The starting design was an antibody Fv modelled against large ribosomal subunit protein uL23 from Candidatus Magasanikbacteria, with the C-terminal end of the target sequence tucked between its heavy chain (HC) and light chain (LC).

Starting design: VH: EVQLVESGGGLVQPGGSLRLSCAASGYTFSKEYMHWVRQAPGKGLEWVGYNFEAIDRTNYNEKFKGRFTISSDKSKNTAYLQMNSLRAEDTAVYYCSRTDAITLSSYWGQGTLVTVSS VL: DIQMTQSPSSLSASVGDRVTITCRASQAILLYLAWYQQKPGKAPKLLIYSASTLQTGVPSRFSGSGSGTDFTLTISSLQPEDFATYYCQERLKSPYTFGQGTKVEIK

Target: MAKVGSSVLVMPLLSEKTTLQETMGQYTFVIEDSATKVEVKKAVTALYGVKPVRVNIVRMDGKQVRFGKRMGQRANYKKAIVTLPKGKQISIHAGV

Folding the sequences together gives this model.
Amino acid sequence: MAKVGSSVLVMPLLSEKTTLQETMGQYTFVIEDSATKVEVKKAVTALYGVKPVRVNIVRMDGKQVRFGKRMGQRANYKKAIVTLPKGKQISIHAGV
Amino acid sequence: EVQLVESGGGLVQPGGSLRLSCAASGYTFSKEYMHWVRQAPGKGLEWVGYNFEAIDRTNYNEKFKGRFTISSDKSKNTAYLQMNSLRAEDTAVYYCSRTDAITLSSYWGQGTLVTVSS
Amino acid sequence: DIQMTQSPSSLSASVGDRVTITCRASQAILLYLAWYQQKPGKAPKLLIYSASTLQTGVPSRFSGSGSGTDFTLTISSLQPEDFATYYCQERLKSPYTFGQGTKVEIK
């Protein structure tokens, strides 16, 4: 568990690619800039009850998503690709 | 207690435009999806799209692409659904719903009726 | 898009009955299924997410099961406040489709 009232996980990163990765036991989250692999592993374990076998953190350039602003370069963000033990699943999809 | 109140519904002619508002009060999730869902009279539920303000991300049911725009104003704790080029089949009650991005629990507003007819 | 088909479309039951509603997805959705309750003139209320996890405040007489394509909502002992329309929804991918609904009526 990260800080009181918050966690290092911001939201699931959902796309056709990440949905396909879920069938391989991999789940992707947008995470806080300050998040570490250990914090992500703890947060996933605390929230979903499944301990990841691996966490990979990637910094992303955010420029293609936003027009609301002037430019080519917009907000950068970090993501974590969380690999679960074989046969384990978690629910991360943002339905209503 | 979380409260979501939609407003801005009403009668509009085909081809017209309307902006719906979803005002939140009480308790607000810090990392949440704000969804719009509609329900035609006597029919089932249909997802319209969401906004995730924390990273300014929007996702739409492709059925509405180009006609509907979802946005938010953080300073007013309010989300918006801009509907353009309205058609009779857009007649429905429109609900907003806020969903916690991690726990997936959600809260719904009461809905606002949009009627598109001549 | 994923098609969600509920069965039955309506049913009549008495207080105390066990009620079972099924939902079938046109493709595998893992466990990403939610159940909602809606009463006339009211917004839907989330009952169950992740196929079997009860939303906070939902009575334990509601339960969900299933994975893949076949899912079930069960009300173990129907109460007067449970007469409503129930919807399933896939939460796997946009556009997050709902089933057509199952109306549970008083017998």

Binder residues are marked HC or LC, and unmarked ones belong to the target. Numbering is sequential along each chain. All structures and binding effects here were computed, not measured.

HC Lys31, HC Tyr33 and HC Phe52 gathered around the target strand carrying Val10 and Met11, and the lysine also formed a salt bridge with Glu32. The LC loops met helical residues Thr19 and Glu22, while Val96 reached the framework of both chains. Each trial was built on the best design so far, called the reference.

## Trial 1

HC I55W with LC L30Y left computed binding about level. The tryptophan kept the isoleucine's contact with Met11 and added Val30 and Tyr77. The tyrosine lay against Leu20, whereas the leucine had only grazed Glu22. LC Arg91 lost a backbone hydrogen bond to His93, which may have offset the extra packing.

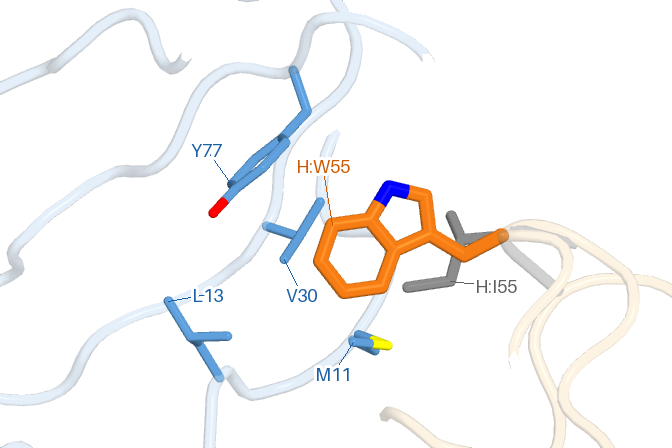
HC I55W (old side chain gray, new orange) beside target Met11, Leu13, Val30 and Tyr77 (blue). In every panel, a dashed line is a polar contact in that particular model; only those that persist from model to model count as bonds in the text.

## Trial 2

With HC K31P, computed binding went down. The lysine had paired with Glu32, rested on Val10 and hydrogen-bonded to the backbone of Ser7 and Leu9. The variant could not be placed reliably, but proline lacks the charge and reach that those polar contacts probably need.

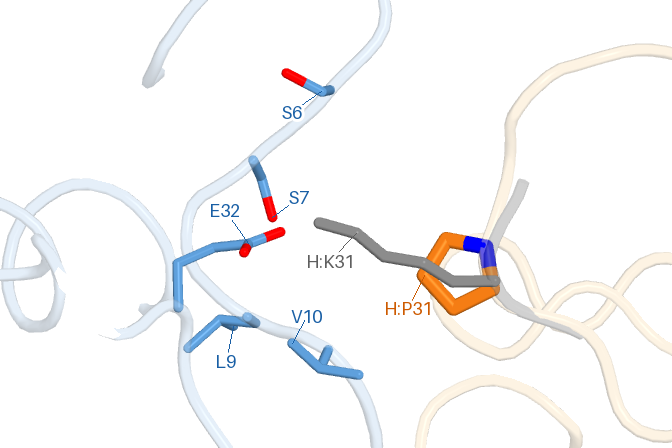
HC K31P with Ser7, Leu9, Val10 and Glu32.

## Trial 3

HC D56N made no real difference to predicted binding. This CDR-H2 aspartate had no steady partner, and asparagine only brushed Arg74, so the charge seemed to matter little.

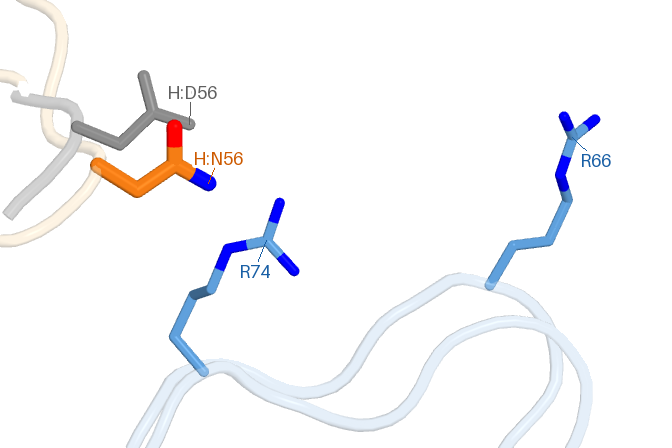
HC D56N near Arg66 and Arg74.

## Trial 4

Combining HC S106I and LC R91N produced a computed tie. Isoleucine packed against Gly95 and Val96, where serine had hardly reached the target. Asparagine kept the backbone hydrogen bond to His93 but gave up the arginine's contacts with Gly95 and Val96. Gain and loss may have cancelled.

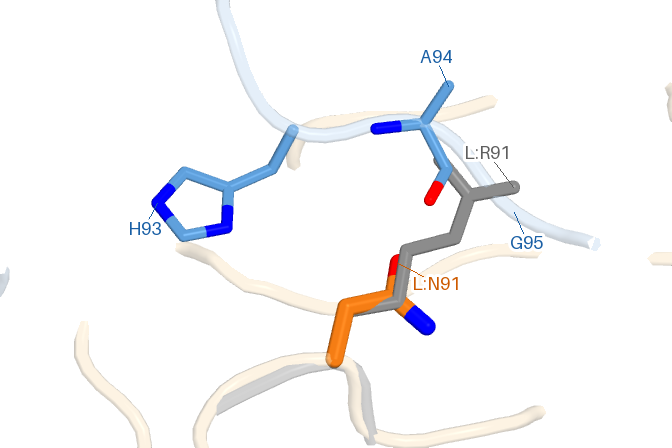
LC R91N with His93, Ala94 and Gly95.

## Trial 5

HC Y33F was expected to bind about as well as the reference. Without its hydroxyl, the CDR-H1 ring stayed on Met11 and lost touch with Ala94, apparently at little cost.

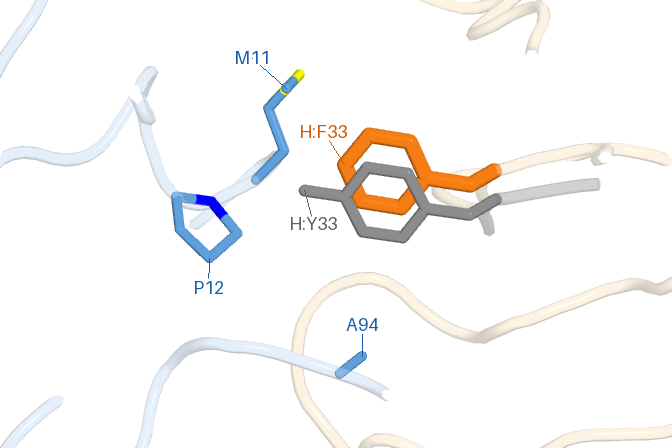
HC Y33F beside Met11, Pro12 and Ala94.

## Trial 6

Computed binding held steady with LC L92N. The CDR-L3 leucine had leaned on Thr19 and made a backbone hydrogen bond to His93, whereas asparagine merely skimmed Thr19. A new contact between LC Tyr49 and Ser91 may have compensated. The starting design remained the reference.

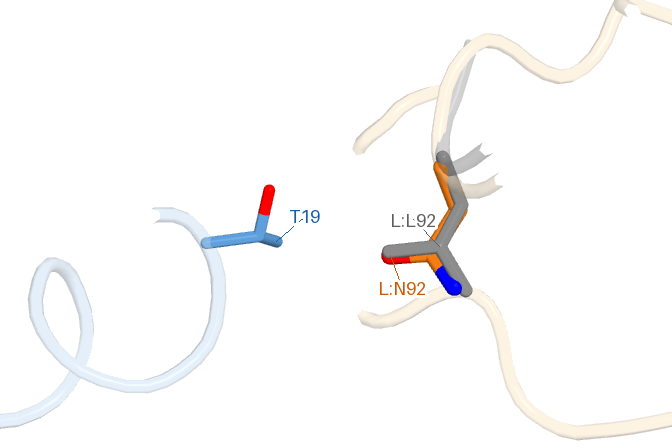
LC L92N next to Thr19.

## Trial 7

LC L92R with LC K93F raised computed binding, and both mutations entered the reference. Arginine kept the packing on Thr19 without the leucine's backbone bond to His93. Phenylalanine just reached Thr19, replacing a lysine with no stable contact. These contacts do not explain the gain, and neither mutation can be credited alone.

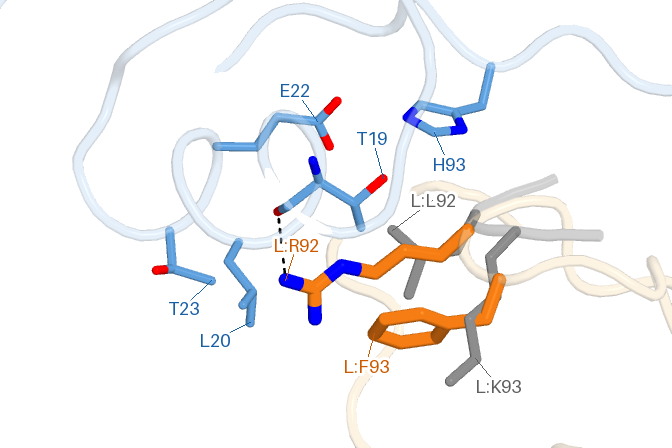
LC L92R and LC K93F with Thr19, Leu20, Glu22, Thr23 and His93.

## Trial 8

The variant carrying HC F52W and LC Y49D was expected to be a far weaker binder. HC Phe52 had sat on Met11, and LC Tyr49, in the framework, had lightly touched Gly95. No dependable pose emerged. Crowding near Met11 and an unpaired charge near the target's tail were both possible causes.

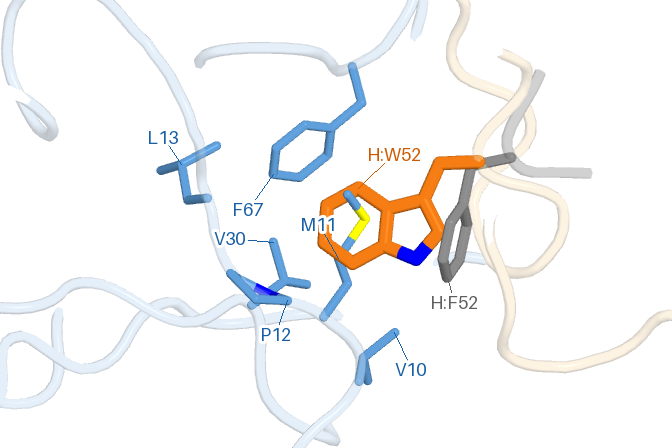
HC F52W among Val10, Met11, Pro12, Leu13 and Val30.

## Trial 9

HC K31L plus LC R91K sent computed binding sharply down. Leucine could not replace the salt bridge to Glu32. LC Arg91 had packed along Ala94 and Gly95 and bonded to the Ala94 backbone, a fit that lysine, lacking the flat guanidinium group, might not reproduce. The pose was uncertain, and the two effects could not be separated.

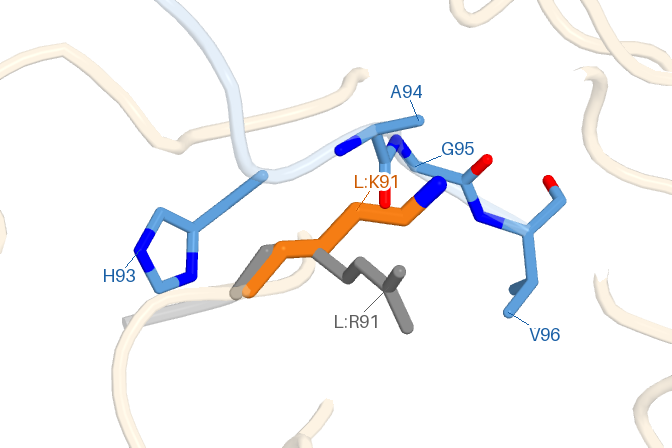
LC R91K with His93, Ala94, Gly95 and Val96.

## Trial 10

HC K31N together with the reversion LC R92L gave a weaker predicted binder. Asparagine can hydrogen-bond, but it is short and neutral, so it cannot form the lysine's salt bridge. Removing the arginine from Thr19 may also have contributed, though the model was too uncertain to show new contacts.

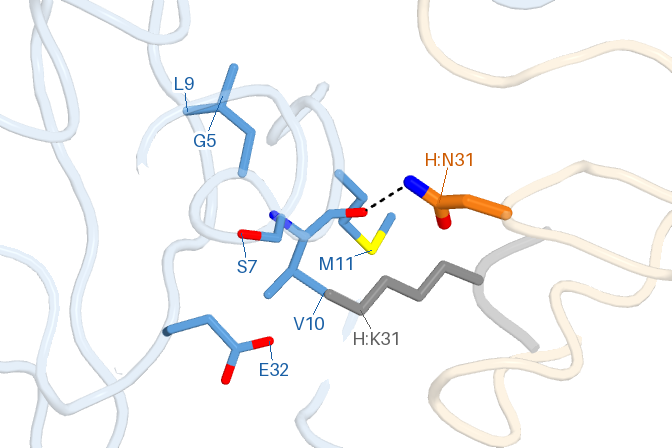
HC K31N near Ser7, Leu9, Val10 and Glu32.

## Trial 11

HC K31Y lowered computed binding. A ring might have covered Val10, but the variant found no convincing pose. Proline, leucine, asparagine and tyrosine all removed the positive charge facing Glu32, making that a plausible common cause, although only proline and tyrosine were tested alone.

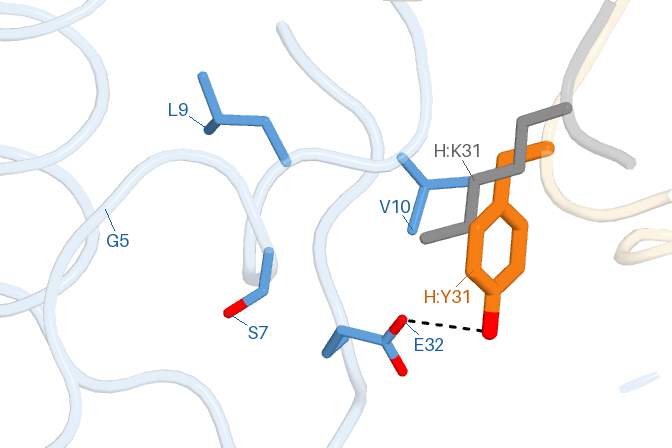
HC K31Y with Ser7, Leu9, Val10 and Glu32.

## Trial 12

On its own, HC F52W was expected to make a weaker binder. Its placement was unreliable, but the indole may have been too large for the space phenylalanine filled against Met11. The drop was smaller than in trial 8, suggesting that LC Y49D had added harm there.

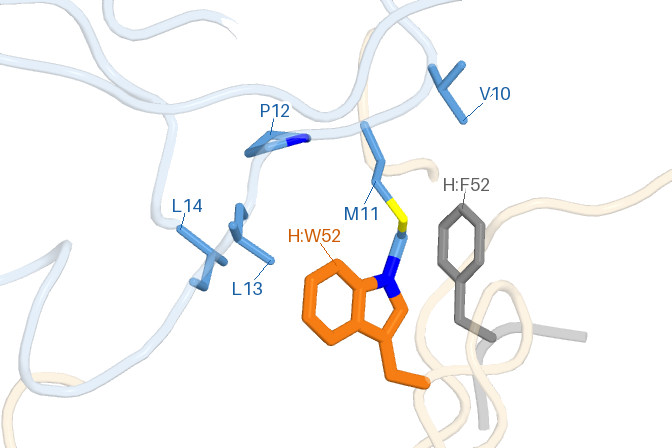
HC F52W beside Val10, Met11, Pro12, Leu13 and Leu14.

## Trial 13

HC T99H left computed binding essentially unchanged and was not kept. Histidine preserved the threonine's hydrogen bond to the Gly95 backbone and added packing on Ala94, Gly95 and Val96. Meanwhile HC Lys31 lost its bond to the Ser7 backbone, perhaps balancing the gain.

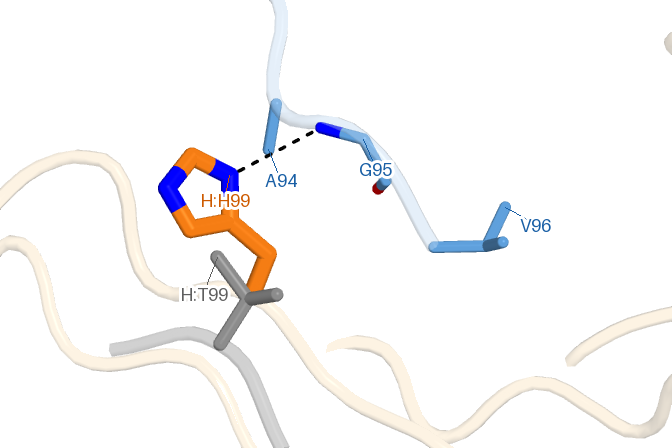
HC T99H with Ala94, Gly95 and Val96.

## Trial 14

With HC S106L and LC Y32M, computed binding fell steeply. LC Tyr32 had hydrogen-bonded to Glu22 and lain against both Glu22 and His93, and methionine offers neither its hydroxyl nor its ring. Leucine added bulk near Val96, though isoleucine had been tolerated there alongside another mutation. Without a trustworthy pose, the tyrosine's loss was only the likelier cause.

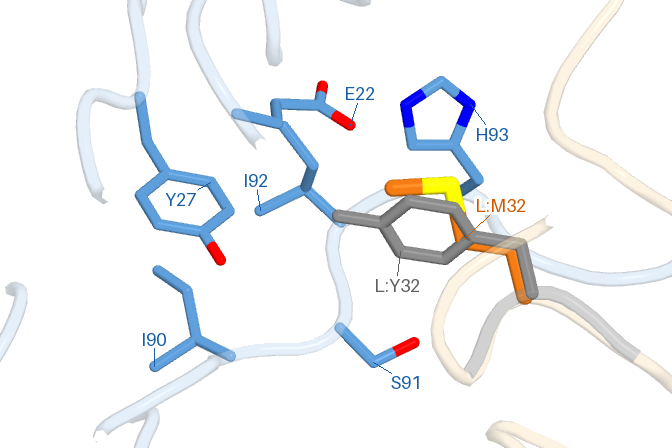
LC Y32M near Glu22, Ile90, Ser91 and His93.

## Trial 15

HC A54Y was expected to be a stronger binder and became the reference. Alanine had made no lasting contact, while tyrosine reached from CDR-H2 to pack on Val10 and hydrogen-bond to Glu32. A ring with a polar tip seemed well suited to a hydrophobic side chain next to a carboxylate.

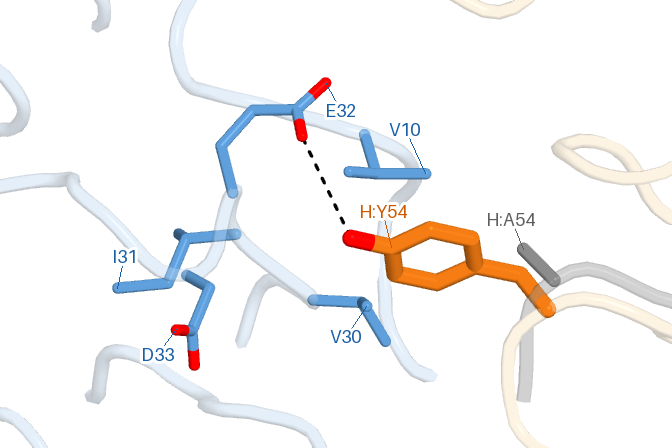
HC A54Y with Val10, Val30 and Glu32.

## Trial 16

Computed binding dropped with HC Y54L and LC L31K. Leucine at HC position 54 lost the Glu32 bond and only grazed Val10 and Tyr77. LC position 31 scarcely met Gln89 before or after. Elsewhere, LC Leu30 left Thr23, and LC Tyr49 gained Ser91 and His93. Losing HC Tyr54 was the simplest explanation, though that mutation was not isolated.

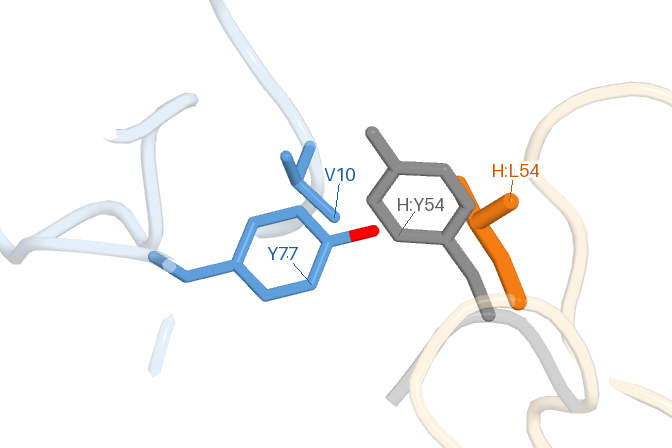
HC Y54L near Val10 and Tyr77.

## Trial 17

LC Y32I weakened predicted binding. Isoleucine retained the packing on Thr19 and His93 but lost both the hydrogen bond and the packing with Glu22. As in trial 14, hydrophobicity alone appeared insufficient beside this glutamate.

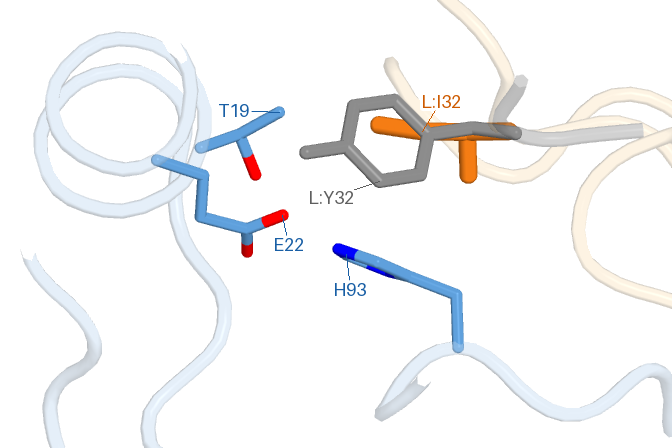
LC Y32I with Thr19, Glu22 and His93.

## Trial 18

Computed binding went up with HC I102F, which was carried forward. In the reference, this CDR-H3 isoleucine had packed only on Leu47. Phenylalanine kept that contact and added Leu9, Val10, Met11, Pro12 and Phe29, probably filling the hydrophobic patch more completely. Nearby, HC Ile55 gained Val10 and HC Ala101 lost Met11.

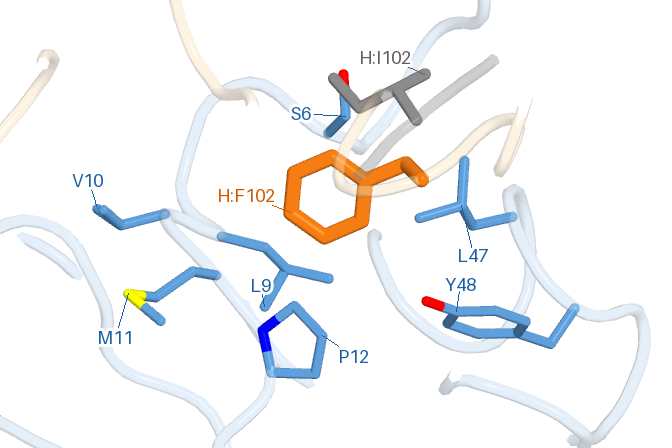
HC I102F among Leu9, Val10, Met11, Pro12 and Leu47.

## What the predictions favored

The best design combined HC A54Y, HC I102F, LC L92R and LC K93F. It was expected to be a far stronger binder than the start, and its interface was modelled with confidence.

Final design: VH: EVQLVESGGGLVQPGGSLRLSCAASGYTFSKEYMHWVRQAPGKGLEWVGYNFEYIDRTNYNEKFKGRFTISSDKSKNTAYLQMNSLRAEDTAVYYCSRTDAFTLSSYWGQGTLVTVSS VL: DIQMTQSPSSLSASVGDRVTITCRASQAILLYLAWYQQKPGKAPKLLIYSASTLQTGVPSRFSGSGSGTDFTLTISSLQPEDFATYYCQERRFSPYTFGQGTKVEIK

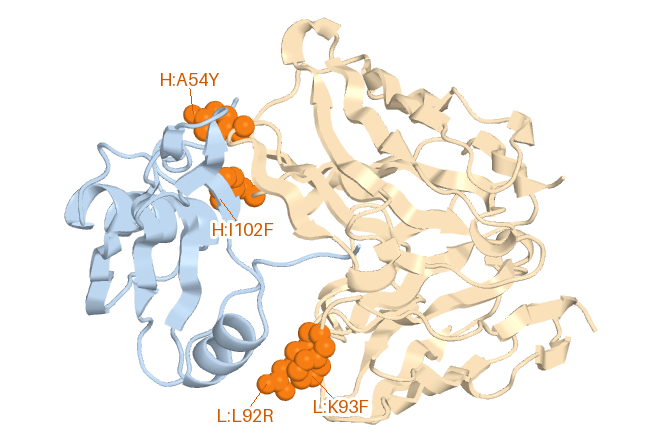
The final complex, with the target pale blue, the binder pale orange and side chains that differ from the start as orange spheres.

Around the target's Val10 and Met11, the predictions favored aromatic packing: phenylalanine at HC 52 and HC 102, and tyrosine at HC 54. Glu32 was best served by that tyrosine's hydroxyl together with the positive charge of HC Lys31. On the helix, they favored LC Tyr32 bonding to Glu22, plus the pair LC Arg92 and LC Phe93, which met Thr19 and Glu16 respectively in the final model. The target's tail stayed between the chains, with Val96 against HC Val37, HC Trp47 and HC Trp108 and its backbone bonded to LC Tyr36, LC Gln89 and LC Arg91.

The predictions argued against neutral replacements for HC Lys31, tryptophan at HC 52, and nonaromatic hydrophobic residues at LC 32. Less firmly, they disfavored leucine at HC 54 and aspartate at LC 49. Variants that added bulk around the tail, at HC 99 or HC 106, brought no computed gain.